Designing a minibinder against a Bacteroidota ATPase

The target is an ATPase from Bacteroidota, possibly a single domain of the full protein. The site spans strands, an adjoining helix and an acidic loop, and the binder has 67 residues. All structures and outcomes here are computed, so they are forecasts of binding and not measurements.

Target sequence: MIRSTPLALYNFLTTATGLSQWFAEDVDNEENTFYFTWGKQTDIAEMISTEDDDFIRYRWDYQDEDEYFEFRIEKGDITDDTVLFITDIVDEGDVESQKQLWDAQIKSLSKRIGAA

Starting binder: QRRNPPFARLRFRRERRRRERAAEARGAERPPRYYLIIALRPDGTITFEVVPFDPSLSRADRLALFQ

Structure prediction before any mutation:
């Protein structure tokens, strides 16, 4: 098994090509505006990132300014092990369904990064 | 073949958010929100943590729940 490098993981999280491998069936972008397609529907999110923090945030077009979903790549201080943290903001009624969604998406990502 | 299709859930959430905003304009309280924090570790394990939403909470404080 070949482990993905932080750069390879970063590309899976920040590029249309990378996101189309695991997150959505098709992905396009214009600058920071990303178009995610599942089936017949396309949903729009803005990539919001700060150069200072080594994380990548997206915000769906219906979300408030204090809402986002976020990817952060952390490396162990003593080990070379990489951990991917995801933070999402969900309404109380959506918590369990969102867990199921992320579980499925992350399993897809894990297969991609493990296979590479 | 098919990736997981969150489309139905996003449309539902978009419509619900519209209704919530209308209710807030009439004085209703917003439903509680939560951080859903997920870790994918090198061994492939996936862990979940649910924390009350607090926009003043620092990233370090949020991540400390996994350390």
């Amino acid at each position: 098994m070949i482990r993905s490098t932080p750069l390879a993981l970063y590309n899976f999280l920040t590029t249309a090509t990378g996101l189309s491998q695991w997150f959505a069936e098709d992905v396009d972008n214009e600058e920071n505006t990303f178009y995610f397609t599942w089936g017949k529907q396309t949903d729009i999110a803005e990539m919001i990132s700060t150069e200072d923090d080594d994380f990548i945030r997206y915000r769906w077009d219906y979300q408030d300014e204090d809402e986002y979903f976020e990817f952060r790549i952390e490396k162990g201080d003593i080990t070379d092990d990489t951990v991917l943290f995801i933070t999402d903001i969900v309404d109380e009624g959506d918590v369990e369904s969102q867990k199921q969604l992320w579980d499925a998406q992350i399993k897809s990502l894990s297969k991609r990064i493990g296979a590479a | 073949q098919r990736r997981n299709p969150p489309f139905a859930r996003l449309r539902f959430r978009r419509e619900r958010r519209r209704r919530e905003r209308a209710a807030e304009a009439r004085g209703a309280e917003r439903p509680p929100r939560y951080y859903l924090i997920i870790a994918l570790r090198p061994d492939g394990t996936i862990t979940f943590e649910v924390v009350p939403f607090d926009p003043s909470l620092s990233r370090a404080d949020r991540l400390a729940l996994f350390q």

Every mutation is in the binder, and the residues it is said to contact belong to the target. Each mutant is built on and compared with the working design, the best so far.

1. Q: What do F7G, R33K, Y35T and I38V do together? Phe7 rests on target Trp38 and Gln41, Arg33 pairs with Asp66 and Glu67, Tyr35 touches Thr87 and Ile89, and Ile38 meets Ile86, Trp102 and Ile106.

A: They are expected to enhance affinity, and this mutant becomes the working design. Lys33 adds a salt bridge to target Asp64, Val38 keeps its predecessor's contacts, and Gly7 and Thr35 touch less. Better pairing with the acidic loop may help, but no mutation can be credited alone.

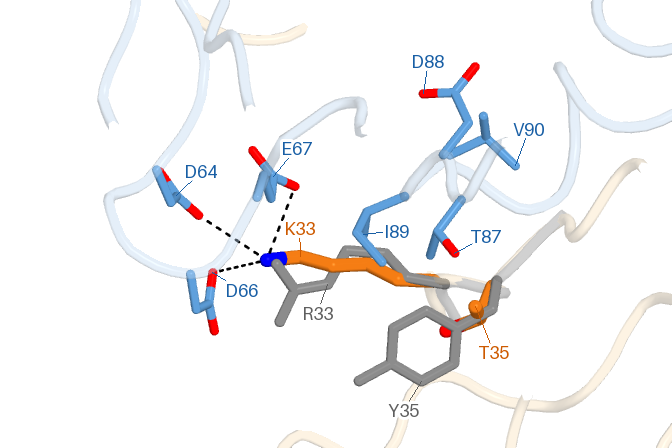
R33K and Y35T near target Asp64, Asp66, Glu67 and Ile89, with old side chains gray, new ones orange and target residues blue. These views use one predicted model apiece and draw its polar contacts as dashes; a bond that most other predictions lack is treated as absent in the text.

2. Q: How do R14H and R16E fare? In the binder's first helix, Arg14 forms salt bridges with target Asp43 and Asp61, and Arg16 with Asp91 and Asp94.

A: The pair is expected to reduce affinity. His14 hydrogen-bonds to target Asp43, but the salt bridges vanish and Glu16 finds no stable partner. This acidic surface probably favors positive charge.

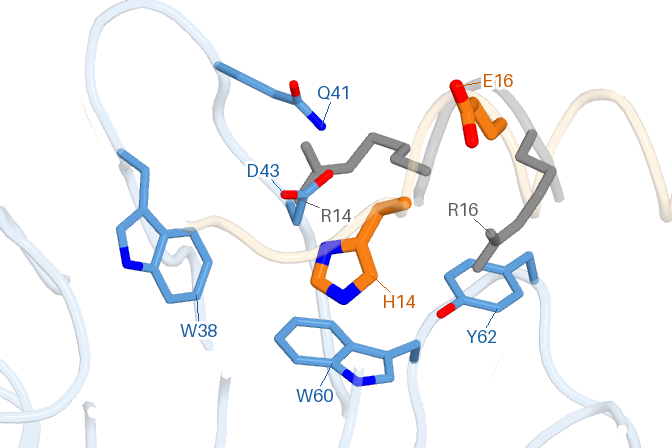
R14H and R16E near target Asp43, Trp60 and Tyr62, with the old binder laid onto the new pose.

3. Q: What about L10Q with R62L? Leu10 lies against target Trp38, Asp43, Trp60 and Tyr62. Arg62, in the second helix, bonds to Glu70 and Thr87 but sits near the positive Arg57 and Arg72.

A: Predicted affinity falls. Gln10 leaves the aromatic rings to hydrogen-bond with target Gln41 and Asp43, while Leu62 only grazes Thr87. Losing the binder's Arg62 bonds may outweigh any relief from repulsion, though either mutation could contribute.

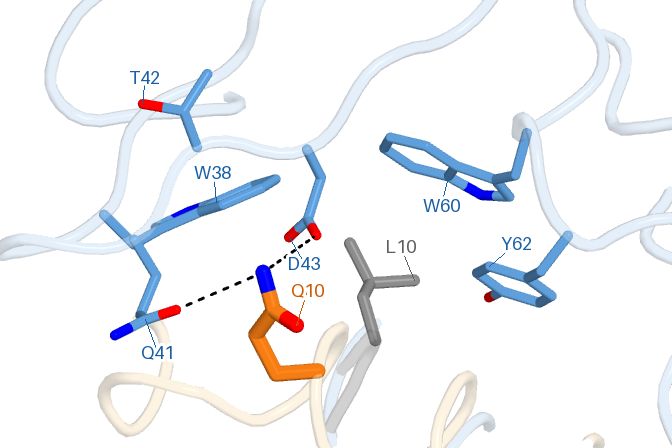
L10Q beside target Trp38, Gln41, Asp43, Trp60 and Tyr62.

4. Q: What follows from P6E, R18L, K33R and R41N? Pro6 touches target Trp38 and Leu101, Arg18 has no lasting contact, Lys33 pairs with Asp64, Asp66 and Glu67, and Arg41 brushes Ile2, Thr82 and Val83.

A: Affinity is expected to stay about the same, so the working design stands. Glu6 lies against target Leu101, Ala104 and Gln105, Leu18 and Asn41 contribute little, and Arg33 still pairs with Asp66 and Glu67. Keeping that charge may matter more than which residue supplies it.

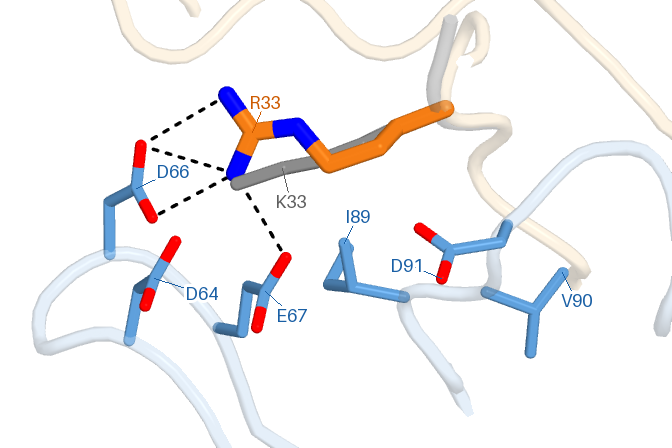
K33R beside target Asp64, Asp66 and Glu67.

5. Q: Do R2T and T35Y change anything? Arg2 skims target Gln100, and Thr35, in the binder's first strand, touches Ile89.

A: Little change in affinity is predicted, and neither is kept. Thr2 has no regular partner, and Tyr35 regains target Thr87 alongside Ile89. Either threonine or tyrosine seems to cover Ile89 adequately.

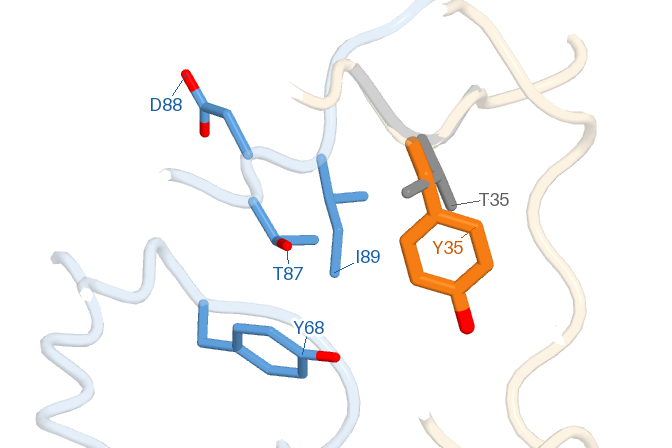
T35Y beside target Thr87 and Ile89.

6. Q: What happens with Y34F and L36M? Tyr34 and Leu36 form backbone hydrogen bonds with target Val90 and Asp88, respectively. The tyrosine side chain meets Glu92 and Val95, and the leucine meets Gln98 and Lys99.

A: Expected affinity holds about level, and the working design stays. Phe34 and Met36 preserve these contacts, with Met36 also reaching target Val95. The tyrosine hydroxyl appears dispensable, and methionine seems a fair substitute for leucine.

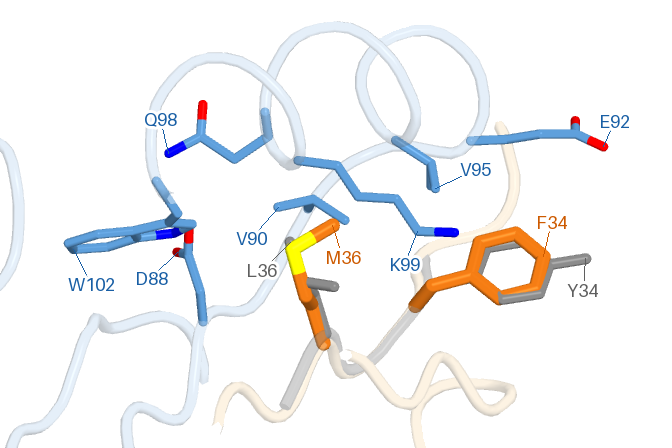
Y34F and L36M near target Glu92, Val95, Gln98 and Lys99.

7. Q: And R11S with L36N? Arg11 hydrogen-bonds to target Gln41, while Leu36 leans on Gln98 and Lys99.

A: This mutant is expected to reduce affinity. Ser11 loses hold of the target, and Asn36 retains only the backbone bond to Asp88. A short polar side chain probably covers the target helix poorly, although the serine may share responsibility.

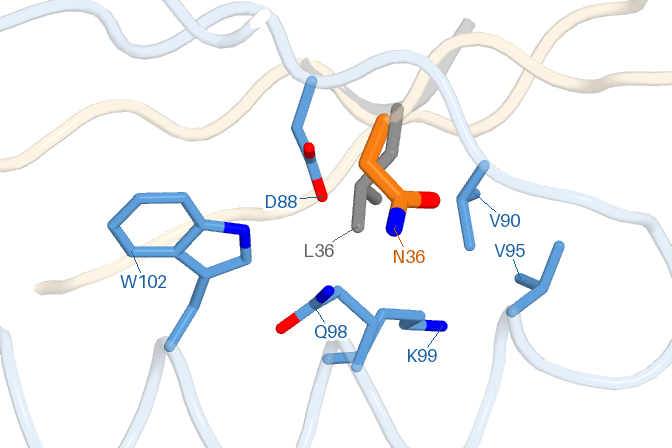
L36N near target Asp88, Gln98 and Lys99.

8. Q: Where do K33L and Y34I lead? Lys33 pairs with the target's acidic loop, and Tyr34 covers Glu92 and Val95.

A: They lead to lower predicted affinity. Leu33 touches target Glu67, Ile89 and Asp91 but cannot form salt bridges, Ile34 keeps the tyrosine's partners, and the binder shifts position. The missing charge is a plausible cause, as is the missing ring.

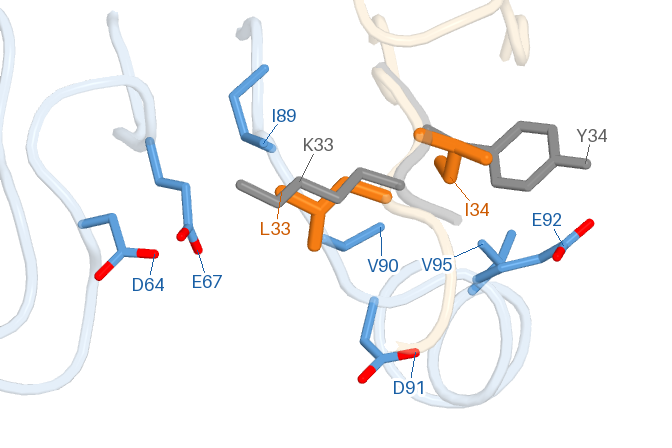
K33L and Y34I near target Asp64, Glu67, Glu92 and Val95.

9. Q: What is the effect of R13H and R59K? Arg13 lies against target Tyr62, pairs with Asp94 and hydrogen-bonds to Ser97 and Gln98. Arg59 pairs with Glu74 beside the like-charged Arg72.

A: A large drop in affinity is predicted. His13 merely brushes target Tyr62, whereas Lys59 keeps Glu74 and adds a salt bridge to Asp54. That points toward binder position 13, where histidine lacks arginine's reach and dependable charge.

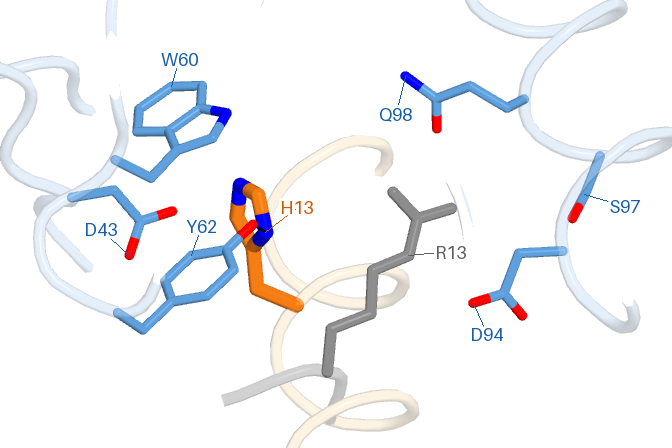
R13H near target Tyr62, Asp94, Ser97 and Gln98.

10. Q: How about R13E and R17F? Arg13 links target Tyr62 with Asp94, Ser97 and Gln98, and Arg17 pairs with Asp64, Glu67 and Asp91.

A: These are expected to reduce affinity sharply. Glu13 hardly reaches target Gln98, and Phe17 settles against Tyr62. Both give up their salt bridges, and a glutamate is probably unwelcome among so many acids.

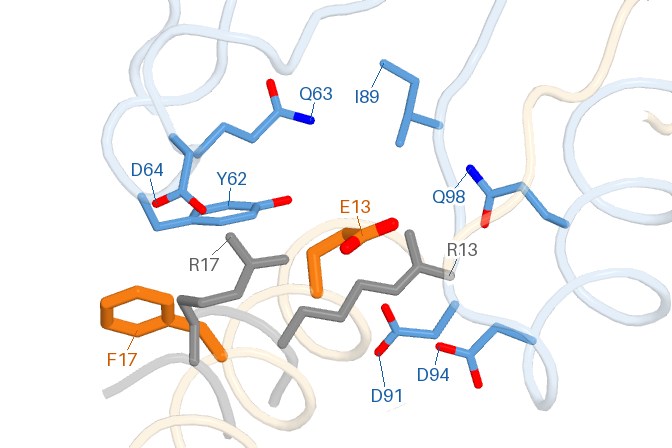
R13E and R17F near target Tyr62, Asp64, Asp91 and Asp94.

11. Q: What comes of R13Q, P42Y, R62N and L63M? Arg13 pairs with target Asp94. Pro42 touches Asp81 and Val83 and makes backbone bonds with Met1 and Ile2. Arg62 bonds to Glu70 and Thr87, and Leu63 meets Glu74 and Phe85.

A: Modelled affinity falls steeply. Gln13 hydrogen-bonds to target Tyr62 and Gln98 without a salt bridge, Tyr42 loses the backbone bonds, Asn62 disengages, and Met63 keeps only Phe85. Hydrogen bonds may be no replacement for charge at binder position 13, but the losses cannot be separated.

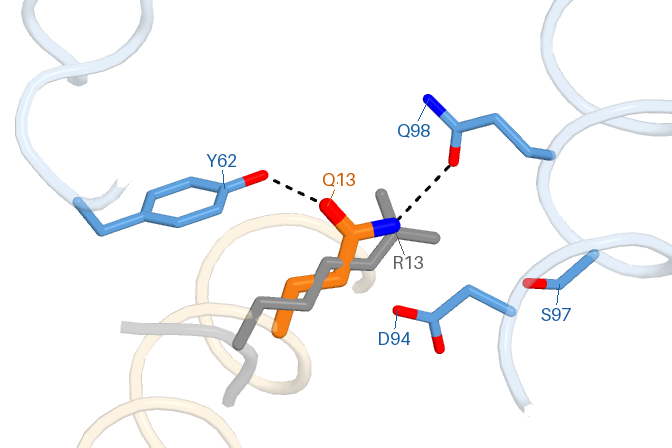
R13Q near target Tyr62, Asp94 and Gln98.

12. Q: How does L10Q do alongside P42A? Leu10 sits among target Trp38, Trp60 and Tyr62, and Pro42 meets Met1, Ile2, Asp81 and Val83.

A: The expected effect is reduced affinity. Gln10 just skims target Asp43, and Ala42 keeps Met1 and Asp81 but loses Ile2 and Val83. Here the glutamine finds little to replace the aromatic contacts, and removing proline may also loosen the binder's loop.

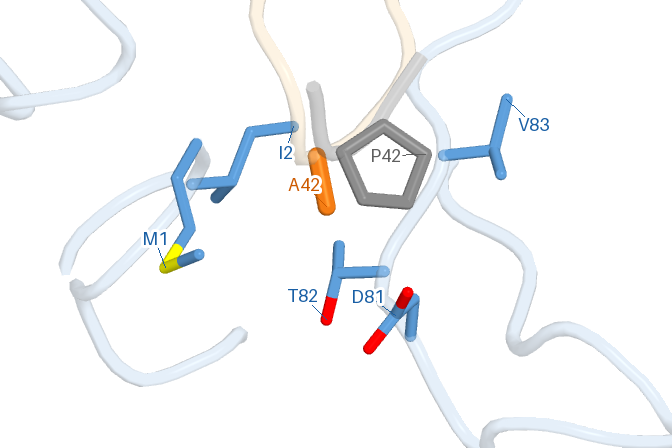
P42A near target Met1, Ile2, Asp81 and Val83.

13. Q: What do K33D and D43E bring? Lys33 pairs with target Asp64, Asp66 and Glu67, and the binder's own Asp43 grazes Met1.

A: They are expected to reduce affinity greatly. Asp33 places negative charge near target Glu67 and Asp91, while Glu43 makes no lasting contact. Since the second mutation is mild and peripheral, repulsion at binder position 33 is the likelier cause.

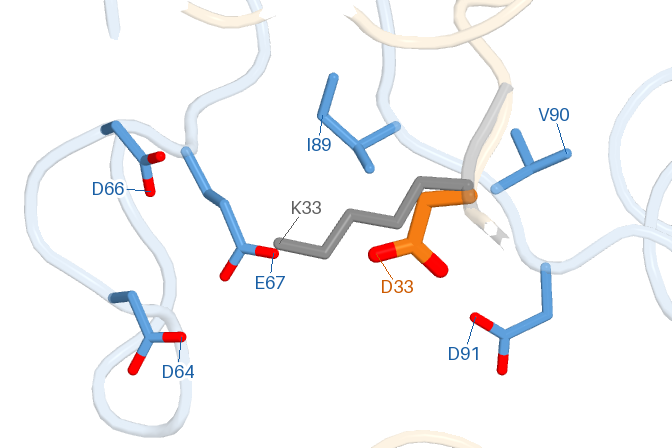
K33D near target Asp64, Asp66, Glu67 and Asp91.

14. Q: What about A39L and L63F? Ala39 and Leu63 both touch target Phe85, and Leu63 also meets Glu74.

A: Predicted affinity is essentially unchanged, and the pair is not adopted. Leu39 contacts target Val83 instead, and Phe63 keeps only Phe85. The extra bulk seems to rearrange contacts without a net gain.

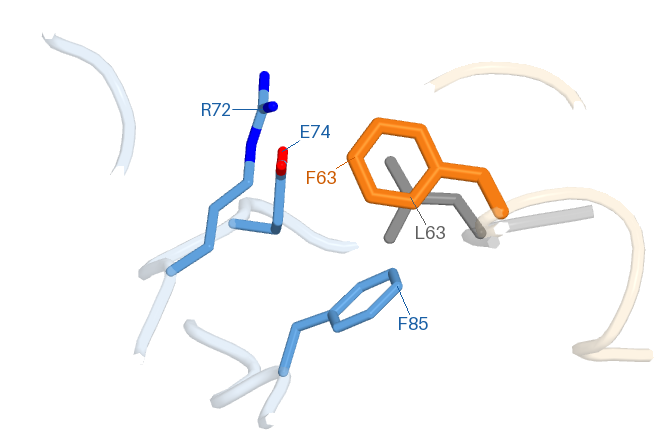
L63F near target Arg72, Glu74 and Phe85.

15. Q: How do Y34L and T35S turn out? Tyr34 rests on target Glu92 and Val95, and Thr35 on Ile89.

A: Affinity is predicted to be much lower. Leu34 keeps the same partners, Ser35 makes only glancing contact, and the binder moves on the target. The contacts alone do not explain so large a loss, though a ring at 34 and more bulk than serine at 35 may steady the binder's strand.

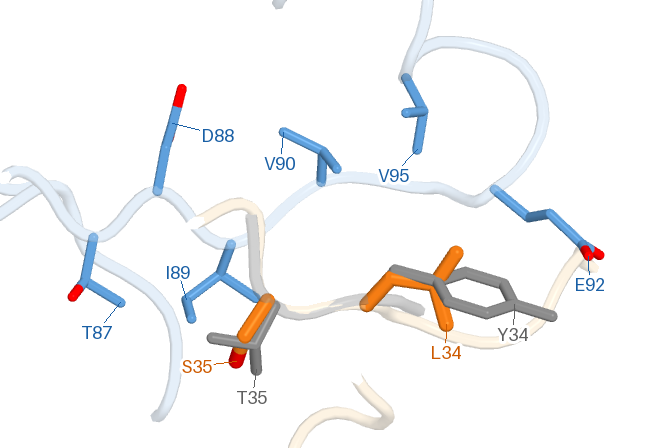
Y34L and T35S near target Ile89, Glu92 and Val95.

16. Q: What results from R9A, L10Q, R21K and K33R? Arg9 touches target Ser97, Leu10 meets Trp38, Trp60 and Tyr62, Arg21 bonds to Asp64 and the Tyr62 backbone, and Lys33 pairs with the acidic loop.

A: No real change in affinity is expected, so the working design remains. Ala9 grazes target Gln98, Lys21 keeps Asp64, and Arg33 keeps Asp66 and Glu67. Gln10 now touches Trp38 and Leu101 and hydrogen-bonds to Gln98, while binder Arg13 swaps Asp94 for Asp88. Glutamine at 10 thus seems tolerable when new partners compensate.

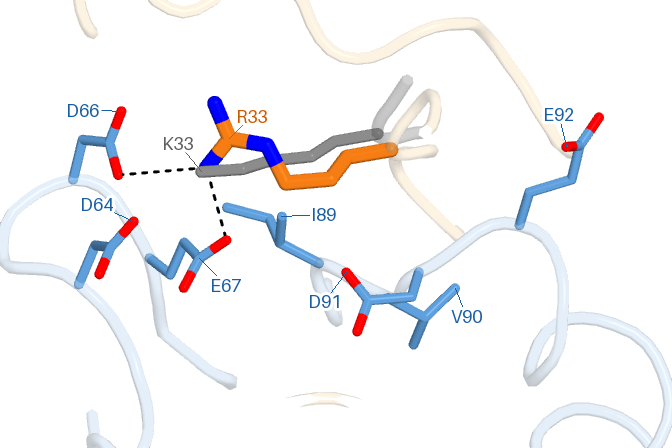
K33R near target Asp64, Asp66 and Glu67.

17. Q: What happens with A39L and R59Y? Ala39 touches target Phe85, and Arg59 pairs with Glu74 while lying against the positive Arg72.

A: The pair is expected to enhance affinity and becomes the working design. Leu39 meets target Val83 and Phe85, while Tyr59 lies against Arg72 and Phe85 and hydrogen-bonds to Glu74. Because A39L brings no predicted gain alongside L63F, tyrosine is the likelier contributor, perhaps with help from the leucine: it removes a repulsion and adds aromatic contact.

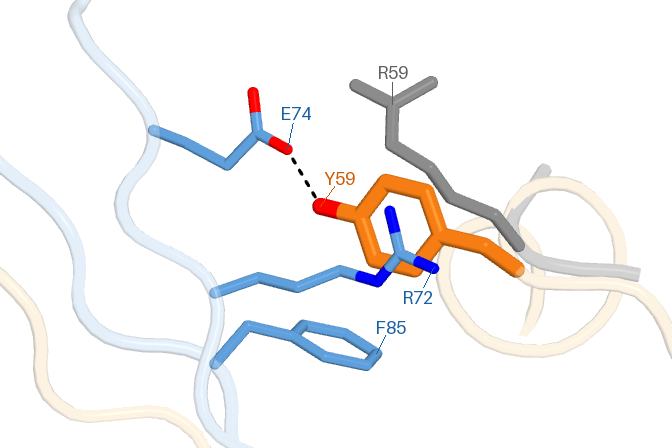
R59Y beside target Arg72, Glu74 and Phe85.

18. Q: What do P5E, R13S, R17A and R62F do? Pro5 has no regular partner, Arg13 pairs with target Asp94, Arg17 with Asp64, Glu67 and Asp91, and Arg62 with Glu70 while touching Phe85 and Thr87.

A: A severe loss of affinity is predicted. The binder shifts, Glu5 and Ala17 hold nothing, Ser13 meets target Asp43 and Tyr62, and Phe62 keeps Phe85 and Thr87. The lost salt bridges are the probable cause, and every mutant lacking binder Arg13 fares similarly.

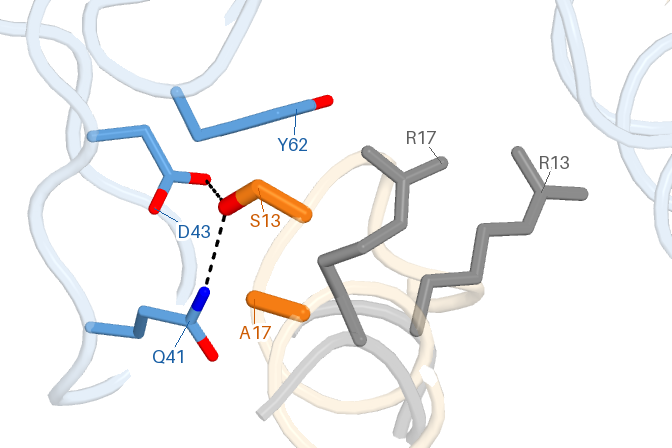
R13S and R17A near target Gln41, Asp43 and Tyr62, with the old binder laid onto the new pose.

The best design overall is mutant 17, which carries F7G, R33K, Y35T, I38V, A39L and R59Y and is expected to bind more tightly than the starting binder.

Final binder: QRRNPPGARLRFRRERRRRERAAEARGAERPPKYTLIVLLRPDGTITFEVVPFDPSLSYADRLALFQ

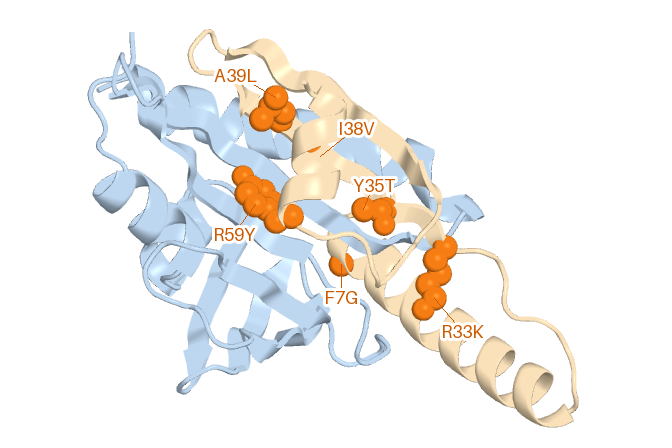
The whole final complex, with the target pale blue, the binder pale orange and side chains that differ from the start as orange spheres.

What does this target want? The predictions favor positive charge facing its acids: binder Arg13 above all, supported by Arg14, Arg16 and Arg17, with lysine or arginine at 33. They favor a binder strand whose residues 34, 36, 38 and 40 make backbone bonds along the target's strand from Val90 to Leu84, with an aromatic ring at 34, threonine or tyrosine at 35, and leucine or methionine at 36. Near target Val83, Phe85 and Arg72, they favor binder Leu39 with Tyr59, while Leu10, Pro42 and Arg62 look safest left alone.

Because the mutations come in groups, these assignments are inferences. The predictions argue against replacing binder Arg13, putting acids at 13, 16 or 33, removing the ring at 34, and placing serine at 35 or asparagine at 36.